# Redesigning a minibinder against PTS sugar transporter subunit IIA

The target was PTS sugar transporter subunit IIA from Thermosulfuriphilus ammonigenes.

Target sequence: MRILDFIDKNCIVPKLKSRDKWAVFEELARIITNHRNDLRATEIVRVLTEREKLGSTGIGHGVAIPHGKMKGLDRLIICVARSDQGIDFEALDKQPVHLIFLILAPDDAAGLYLKLLARLSRLLKEPLFRERLMAAKDPEEILTIIQEADSEF

Starting binder sequence: MTDEEEIQLFVLNEALINFQMLPTRETYNNLLFYIRKAKDMGLEDTPQFKDVIRKAKEKLKELAQ

This is the structural model for those sequences.
């Protein structure tokens, strides 16, 4: 129903260490598997990489929504990450990516997955929303910003 | 092109990818839904829409073999 319902609160990364998209997938997979014992980092990286190779998930305006479908996942999860320096995602507008909303979806949630992609894309086209996320001080403030934007939809 | 049109073409392409990777009744119905939605928005003449239609037809031919 709401974007906030799917956010993994343990995978909100205000400052990514990695500088390229493939390393970002590895970094976020490690953060996820640090608290999700039921998931394997190699599988997360594989599904994200398979999708990304079909065409960049950088949607423009400094935003990417990398995503992949995983067998055995019981519910959809979203990780939120920021990069101050920017990451080359081969985005549509050829600009570096500073905001990443990573989605892992169950195989049987194809319809929900598409609705979430549309909702996220629409929200992330708003410059004020992106600016608030980039100015947020910590993961709790990031969650609050998302909650406030999500409740208006 | 408006932001909403870009979003709908992006989601349409994702629905195509879902169908290509896992062809089920659900993924096919999702693809048809977003094809119709893009048509209703007048996006039929875009290269992105035409590319989706071409690839969907290629996948259907593949499945018929």
């Amino acid at each position: 129903m709401r974007i906030l319902d799917f956010i993994d609160k343990n995978c909100i990364v205000p400052k990514l260490k990695s500088r390229d998209k493939w390393a970002v997938f590895e970094e976020l997979a490690r953060i996820i598997t640090n608290h999700r014992n039921d998931l394997r980092a190699t599988e997360i990286v594989r599904v994200l990489t398979e999708r990304e190779k079909l065409g960049s998930t950088g949607i423009g305006h400094g935003v990417a929504i990398p995503h992949g479908k995983m067998k055995g996942l019981d519910r959809l999860i979203i990780c939120v990450a920021r990069s101050d320096q920017g990451i080359d995602f081969e985005a549509l507008d050829k600009q570096p990516v500073h905001l990443i909303f990573l989605i892992l979806a169950p195989d049987d949630a194809a319809g929900l997955y598409l609705k979430l992609l549309a909702r996220l894309s629409r929200l992330l086209k708003e410059p004020l929303f992106r600016e608030r996320l980039m100015a947020a001080k910590d993961p709790e403030e990031i969650l609050t910003i998302i909650q406030e934007a999500d409740s208006e939809f | 092109m408006t932001d909403e049109e870009e979003i709908q073409l992006f989601v349409l392409n994702e629905a195509l990818i879902n169908f290509q990777m896992l062809p089920t009744r659900e993924t096919y119905n999702n693809l048809l839904f977003y094809i119709r939605k893009a048509k209703d928005m007048g996006l039929e003449d875009t290269p992105q829409f035409k590319d989706v239609i071409r690839k969907a037809k290629e996948k259907l031919k593949e499945l018929a073999q």

All structures and outcomes described here were computed, and none was measured in an experiment.

## Trial 1: Position 3

Asparagine in place of the binder's Asp3 was predicted to leave binding essentially unchanged. Both residues, near the start of the first helix, rested against the target's Lys125. The aspartate had formed no salt bridge there, which may explain why its charge was dispensable. The starting design remained the current lead.

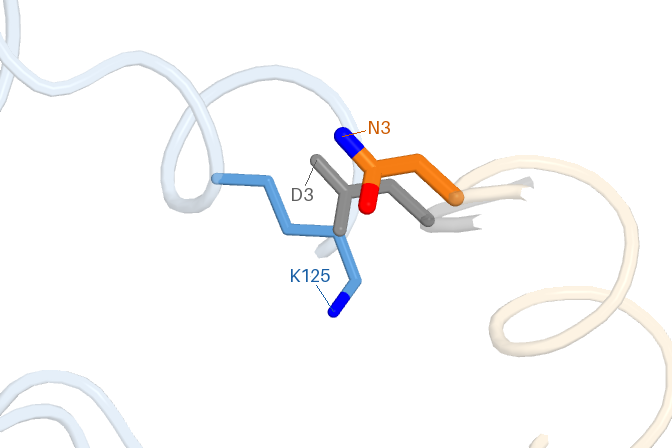
Asparagine (new, orange) in place of Asp3 (old, gray), with the target's Lys125 (blue), in the colours used for all close-ups. Only one of the repeated predictions is pictured each time, with dashes for its possible hydrogen bonds; the discussion ignores those that don't recur across predictions.

## Trial 2: Positions 10 and 26

Glycine in place of the binder's Phe10, with leucine in place of Glu26, was predicted to weaken binding sharply. Phe10, in the first helix, had lain against the target's Ile59, whereas glycine made no lasting contact. In the second helix, Leu26 settled against the target's Asp108, which the glutamate had only grazed. Glycine removes a hydrophobic side chain and tends to destabilize helices, making it the likelier cause. Neither change was kept.

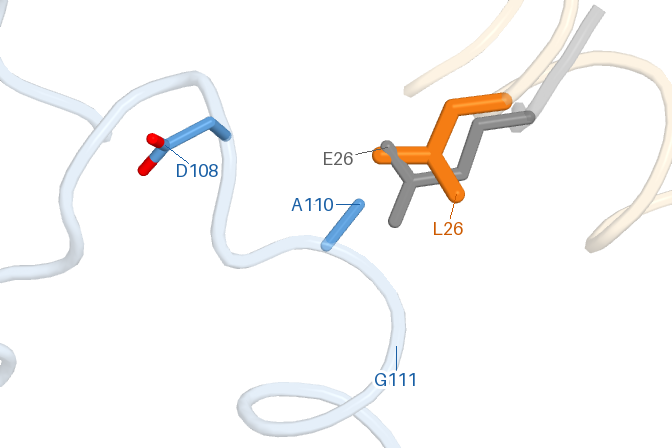
Leucine in place of Glu26, with the target's Asp108, Ala110 and Gly111.

## Trial 3: Position 18

Tryptophan in place of the binder's Asn18 was predicted to improve binding. From the first helix, the asparagine had reached only the target's Tyr113. The indole ring kept that neighbour and added Lys69, Ala105, Asp107 and Ala110, probably covering surface that the small side chain had left open. The binder's Phe10 and Leu22 also gained contacts, with the target's Leu117 and Asp107 respectively. This design became the current lead.

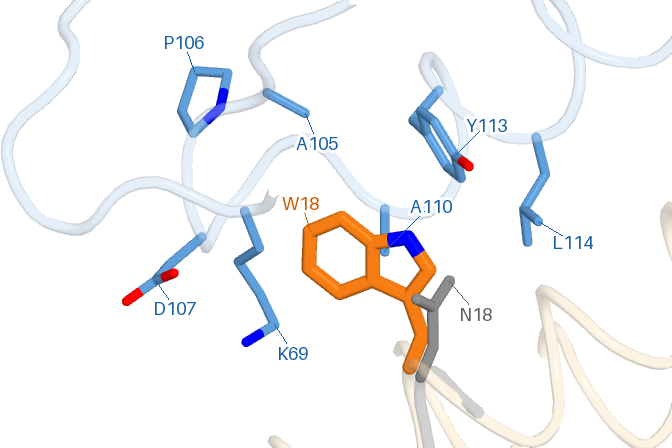
Tryptophan in place of Asn18, with target residues including Lys69, Ala105, Asp107, Ala110 and Tyr113.

## Trial 4: Positions 4 and 21

Binding was predicted to weaken with phenylalanine in place of the binder's Glu4 and leucine in place of Met21, both in the first helix. Glu4 had formed a salt bridge with the target's Arg122, which the phenyl ring hardly reached. Leucine leaned on the target's Lys69 as methionine had. The lost charge pair was the more obvious explanation, though it was not tested alone. Both changes were dropped.

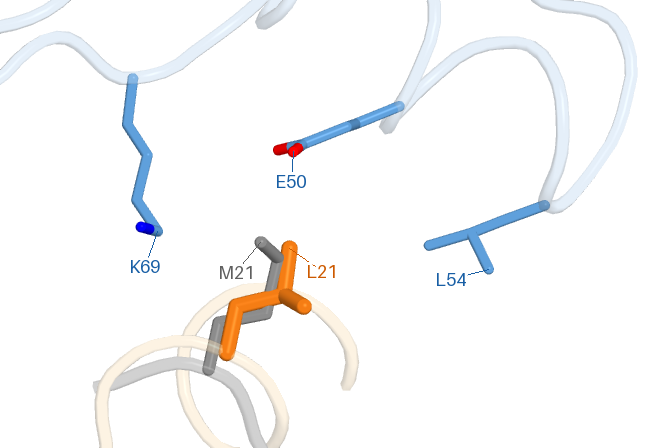
Leucine in place of Met21, with the target's Glu50, Leu54 and Lys69.

## Trial 5: Positions 18 and 21

Asparagine in place of the binder's Trp18, together with glutamine in place of Met21, was predicted to impair binding. Each amide hydrogen-bonded to the target's Lys69, but the tryptophan's broad footprint disappeared, as did the contact between the binder's Leu22 and the target's Asp107. Exposed hydrogen bonds compete with water and probably could not repay that loss. The current lead stood.

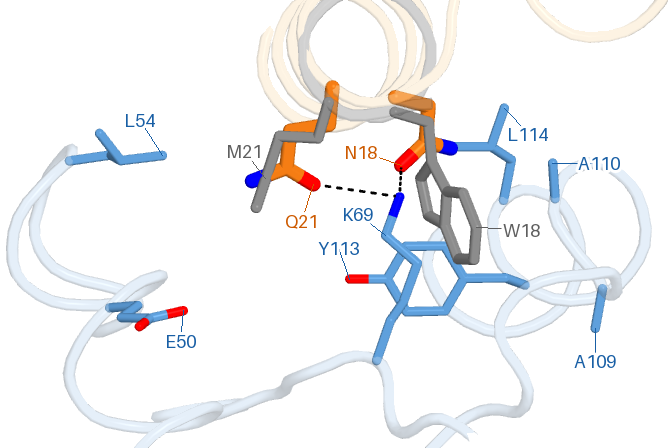
Asparagine in place of Trp18 and glutamine in place of Met21, with target residues including Lys69, Ala110 and Tyr113.

## Trial 6: Positions 7 and 15

Tryptophan in place of the binder's Ile7 and leucine in place of Ala15 were together predicted to impair binding severely. In the first helix, Ile7 had nestled among the target's Ala118, Ser121, Arg122 and Lys125, while Ala15 met Leu114. The variant could not be placed reliably on the target, so its contacts were unknown. Either larger side chain might have crowded a close fit, and both were discarded.

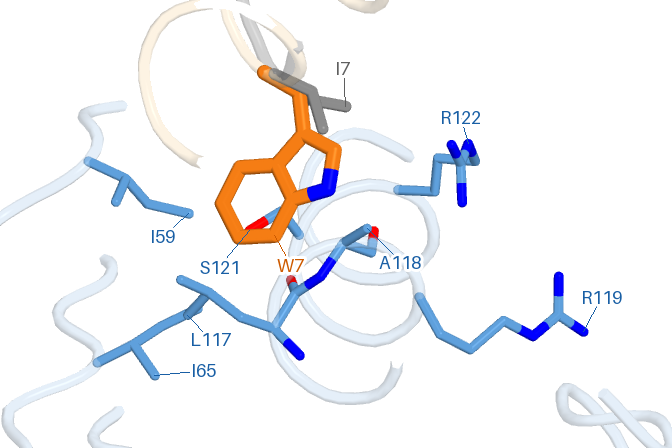
Tryptophan in place of Ile7, with the variant laid onto the earlier pose near target residues including Ala118, Ser121 and Arg122.

## Trial 7: Position 10

On its own, serine in place of the binder's Phe10 was predicted to weaken binding greatly. The ring had covered the target's Ile59 and Leu117. Serine held no stable contact, and the binder adopted a different pose. Together with the glycine variant, this suggested that the position needed a substantial hydrophobic side chain. Phe10 stayed.

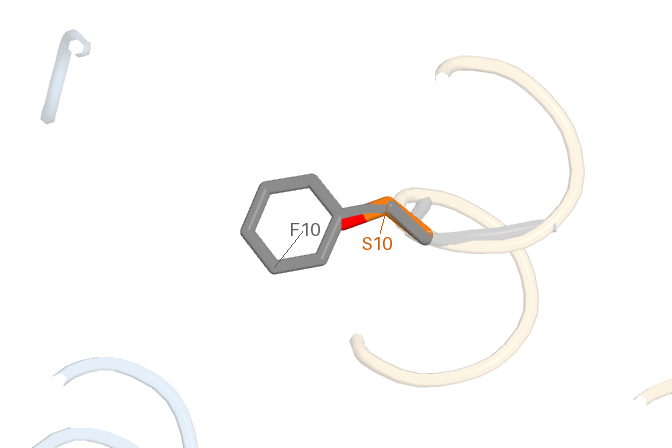
Serine in place of Phe10, with the old binder laid onto the new pose and no target residue close enough to draw.

## Trial 8: Positions 3 and 22

Histidine in place of the binder's Asp3, paired with lysine in place of Leu22, was predicted to impair binding. Histidine still touched the target's Lys125. In the loop between the binder's helices, Lys22 kept the leucine's contact with the target's Asp107 and added a salt bridge and a hydrogen bond to its backbone. These seemingly favorable contacts did not explain the outcome, and the pair was not kept.

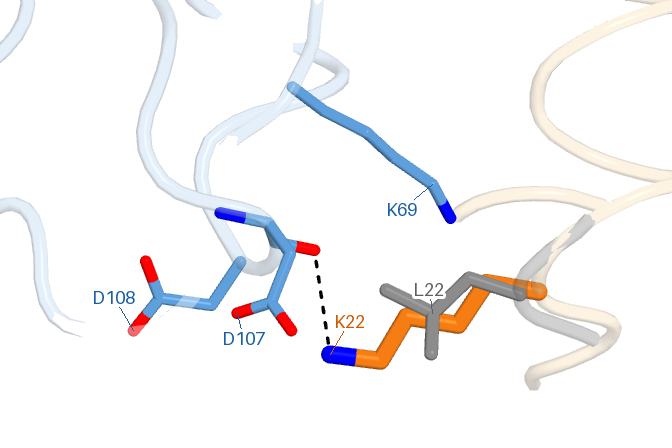
Lysine in place of Leu22, with the target's Lys69, Asp107 and Asp108.

## Trial 9: Position 14

A large loss of binding was predicted for arginine in place of the binder's Glu14. Midway along the first helix, the glutamate had formed a salt bridge with the target's Arg51 and a hydrogen bond with His67. Arginine still touched the target's Leu117, but lost both polar interactions and brought a positive charge close to Arg51. Attraction had probably turned into repulsion, and Glu14 was retained.

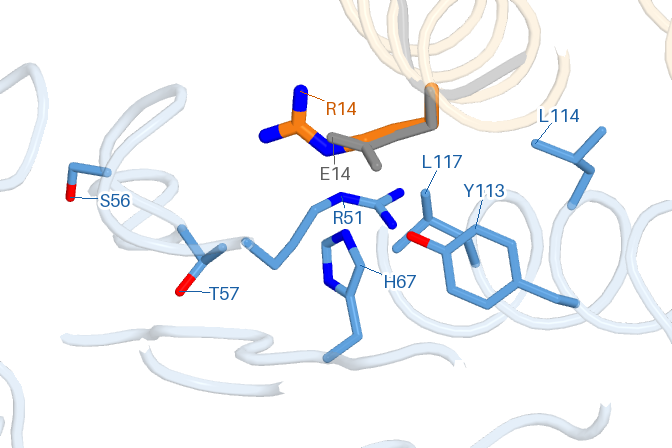
Arginine in place of Glu14, with target residues including Arg51, His67 and Leu117.

## Trial 10: Position 7

Threonine in place of the binder's Ile7 was predicted to weaken binding. Of the isoleucine's target neighbours, it kept Ser121 but lost Ala118, Arg122 and Lys125. Threonine is branched like isoleucine but shorter and more polar, so it probably filled the site poorly. The current lead was unchanged.

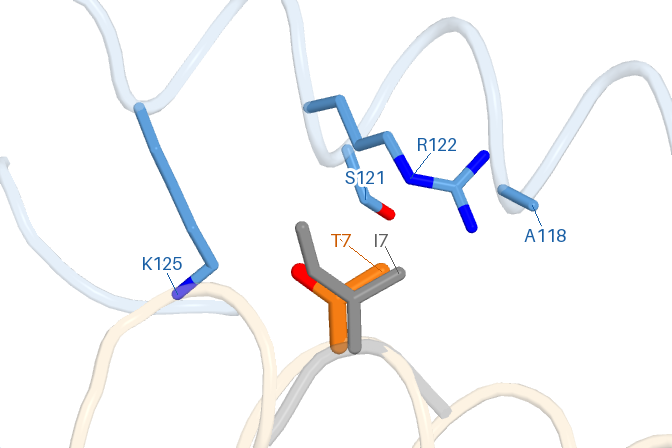
Threonine in place of Ile7, with the target's Ala118, Ser121, Arg122 and Lys125.

## Trial 11: Position 7

With histidine in place of the binder's Ile7, binding was predicted to weaken markedly. Histidine kept all the isoleucine's neighbours and added hydrogen bonds to the target's Ser121 and the backbone of Ala118. However, the binder's Asp3 and Glu6 lost hold of the target's Lys125, and the binder's Val11 parted from the target's Leu114. The polar ring seemed to fit only at the expense of nearby contacts, so Ile7 stayed.

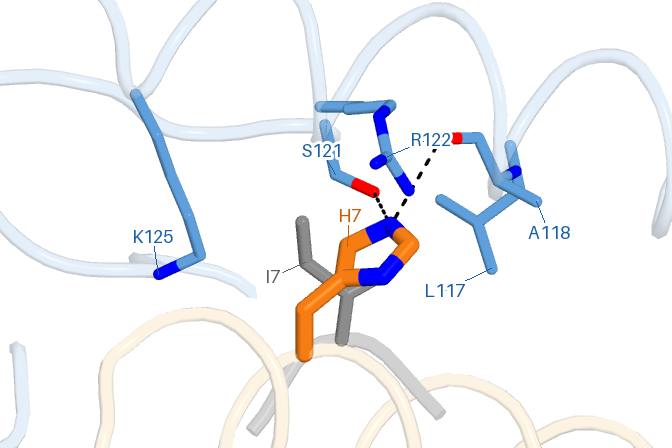
Histidine in place of Ile7, with the target's Leu117, Ala118, Ser121, Arg122 and Lys125.

## Trial 12: Position 14

Glutamine in place of the binder's Glu14 was predicted to impair binding greatly. It hydrogen-bonded to the target's Arg51 and His67 and still met Leu117, but being neutral, it could not form the salt bridge. Since the two side chains are nearly the same shape, the result pointed to the negative charge as the important feature. The change was dropped.

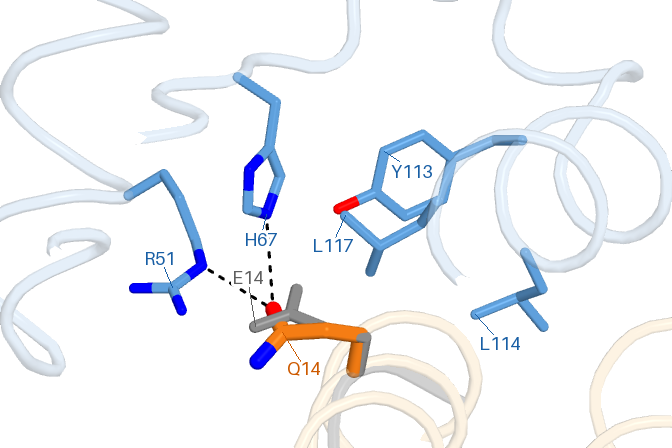
Glutamine in place of Glu14, with target residues including Arg51, His67 and Leu117.

## Trial 13: Positions 14 and 17

Tyrosine in place of the binder's Glu14, combined with lysine in place of Ile17, was predicted to weaken binding sharply. Tyrosine hydrogen-bonded to the target's Arg51 and lay against His67, Tyr113 and Leu117, but the salt bridge was gone. One helical turn along, Ile17 had touched the target's Arg51 and Leu54, whereas lysine only brushed the similarly charged Arg51. Both changes could have contributed, and neither was kept.

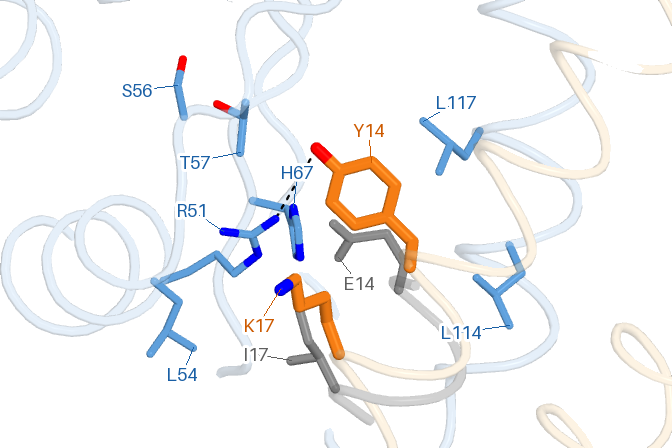
Tyrosine in place of Glu14 and lysine in place of Ile17, with target residues including Arg51, Leu54, His67 and Leu117.

## Trial 14: Positions 15 and 34

Binding was predicted to be severely impaired by proline in place of the binder's Ala15 and tryptophan in place of Tyr34. The original residues, one from each helix, had both touched the target's Leu114. In the variant's altered pose, proline made no consistent contact and tryptophan met the target's Leu54 instead. Proline disrupts helical hydrogen bonding and may have distorted the first helix, although the tryptophan could not be ruled out. The current lead stood.

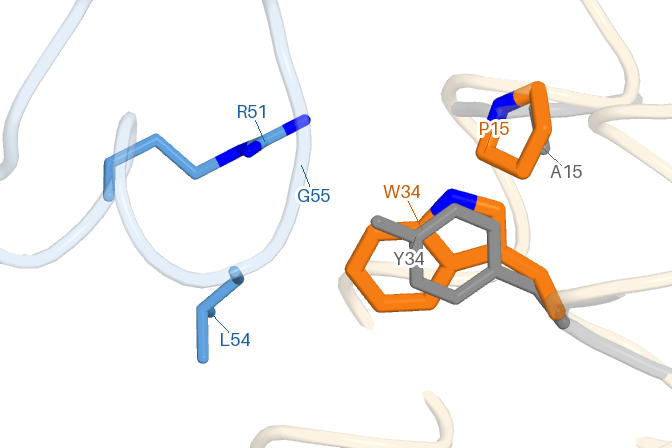
Tryptophan in place of Tyr34 and proline in place of Ala15, with the old binder laid onto the new pose near the target's Arg51, Leu54 and Gly55.

## Trial 15: Positions 10 and 21

Leucine in place of the binder's Phe10, with tyrosine in place of Met21, was predicted to strengthen binding. Leucine preserved the hydrophobic contacts with the target's Ile59 and Leu117. Tyrosine kept the methionine's contact with the target's Lys69 and also reached Asp107, forming a hydrogen bond with it. The binder's Trp18 gained the target's Ala109 and Leu114, and the binder's Glu14 gained the target's Tyr113. The benefit could not be assigned to either change alone, and both joined Trp18 in the current lead.

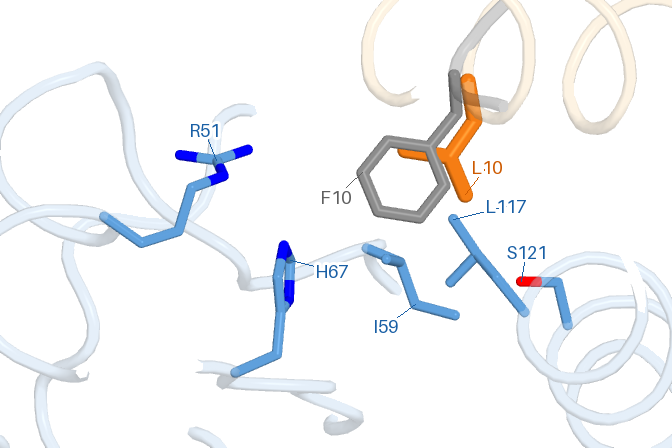
Leucine in place of Phe10, with target residues including Ile59 and Leu117.

## Trial 16: Positions 11 and 27

Proline in place of the binder's Val11, alongside serine in place of Thr27, was predicted to weaken binding greatly. Val11 had sat against the target's Leu114, Leu117 and Ala118, while Thr27, in the second helix, had only skimmed Ala110. The pose changed, leaving proline in faint contact with the target's Leu54 and serine without a regular partner. Replacing a central hydrophobic residue with a helix breaker was the more plausible cause. Both changes were discarded.

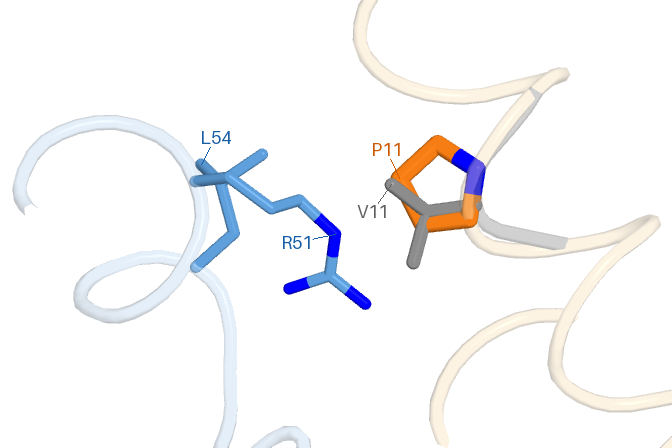
Proline in place of Val11, with the old binder laid onto the new pose near the target's Arg51 and Leu54.

## Trial 17: Positions 10 and 18

Phenylalanine in place of the binder's Leu10 and asparagine in place of Trp18 were predicted to impair binding substantially. Phenylalanine met the target's Ile59 and Leu117 just as leucine had. Asparagine offered only a hydrogen bond to the target's Lys69, giving up the whole surface under the tryptophan. In light of trial 3, losing the indole probably accounted for much of the decline. Leu10 and Trp18 stayed.

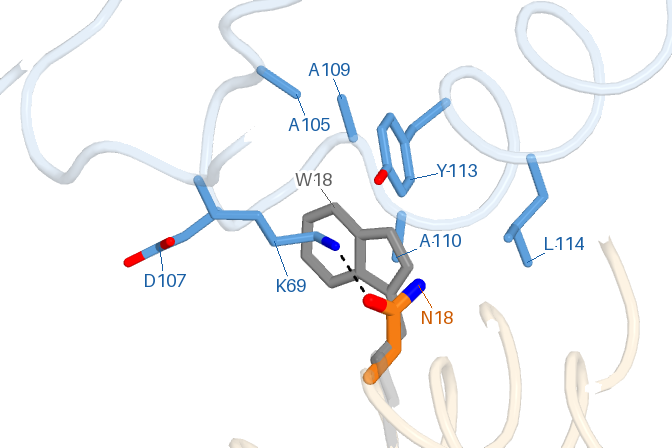
Asparagine in place of Trp18, with target residues including Lys69, Ala105, Asp107, Tyr113 and Leu114.

## Trial 18: Position 17

Leucine in place of the binder's Ile17 was predicted to make little difference to binding. It stayed against the target's Arg51 but no longer reached Leu54. The position apparently tolerated a differently branched side chain of the same size and character. The current lead kept Ile17.

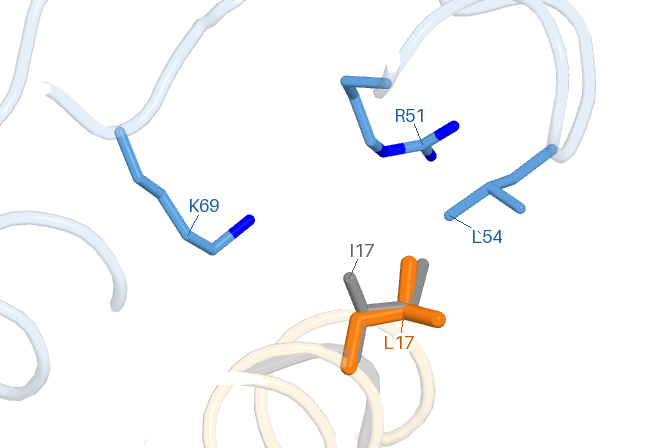
Leucine in place of Ile17, with the target's Arg51, Leu54 and Lys69.

## Trial 19: Positions 14 and 17

Methionine in place of both Glu14 and Ile17 of the binder was predicted to weaken binding severely. Met14 still touched the target's Tyr113 and Leu117, but lacked the salt bridge to Arg51 and the hydrogen bond to His67. Met17 kept the target's Arg51 and lost Leu54, as leucine had at little cost, so the missing carboxylate was the likelier cause. Neither change was adopted.

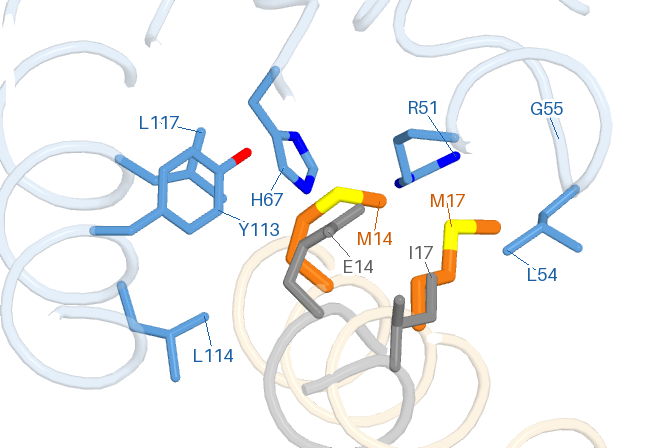
Methionine in place of Glu14 and Ile17, with target residues including Arg51, Leu54, His67, Tyr113 and Leu117.

## What the predictions favor

The best design came from trial 15, with leucine in place of Phe10, tryptophan in place of Asn18 and tyrosine in place of Met21. Its interface was modelled with confidence, and it was predicted to bind far more strongly than the starting design.

Final binder sequence: MTDEEEIQLLVLNEALIWFQYLPTRETYNNLLFYIRKAKDMGLEDTPQFKDVIRKAKEKLKELAQ

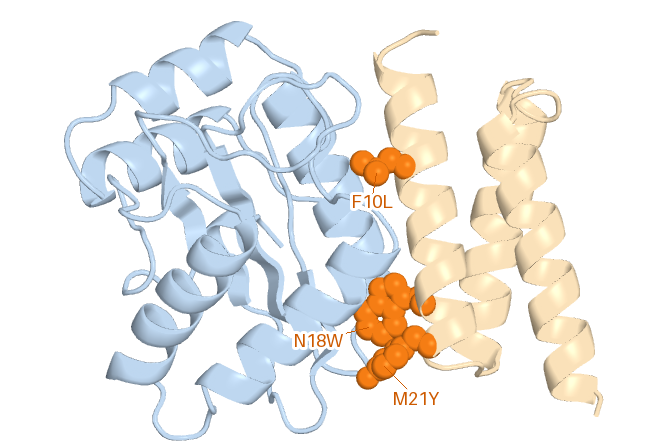
The final complex, with the target in pale blue, the binder in pale orange and the side chains that differ from the start as orange spheres.

The predictions favored an intact first helix presenting a hydrophobic face. The binder's Ile7 fitted among the target's Ala118, Ser121, Arg122 and Lys125, while leucine or phenylalanine at binder position 10 covered the target's Ile59 and Leu117. The binder's Val11 and Ala15 met the target's Leu114, supported by Asn30 and Tyr34 from the binder's second helix.

Binder position 14 called for a negative charge facing the target's Arg51 and His67, since every variant without the glutamate fared much worse. Position 18 favored a broad aromatic ring between the target's Lys69 and Tyr113. Tyrosine at binder position 21 extended that patch toward the target's Asp107, though its benefit was seen only together with Leu10. The binder's Glu4 and Glu6 paired with the target's Arg122 and Lys125, while binder positions 3 and 17 tolerated conservative changes.

The predictions argued against polar residues at binder position 7, very small ones at position 10 and, from paired changes only, proline within the first helix. New hydrogen bonds were generally a poor exchange for a snug hydrophobic fit or for the salt bridge to the target's Arg51.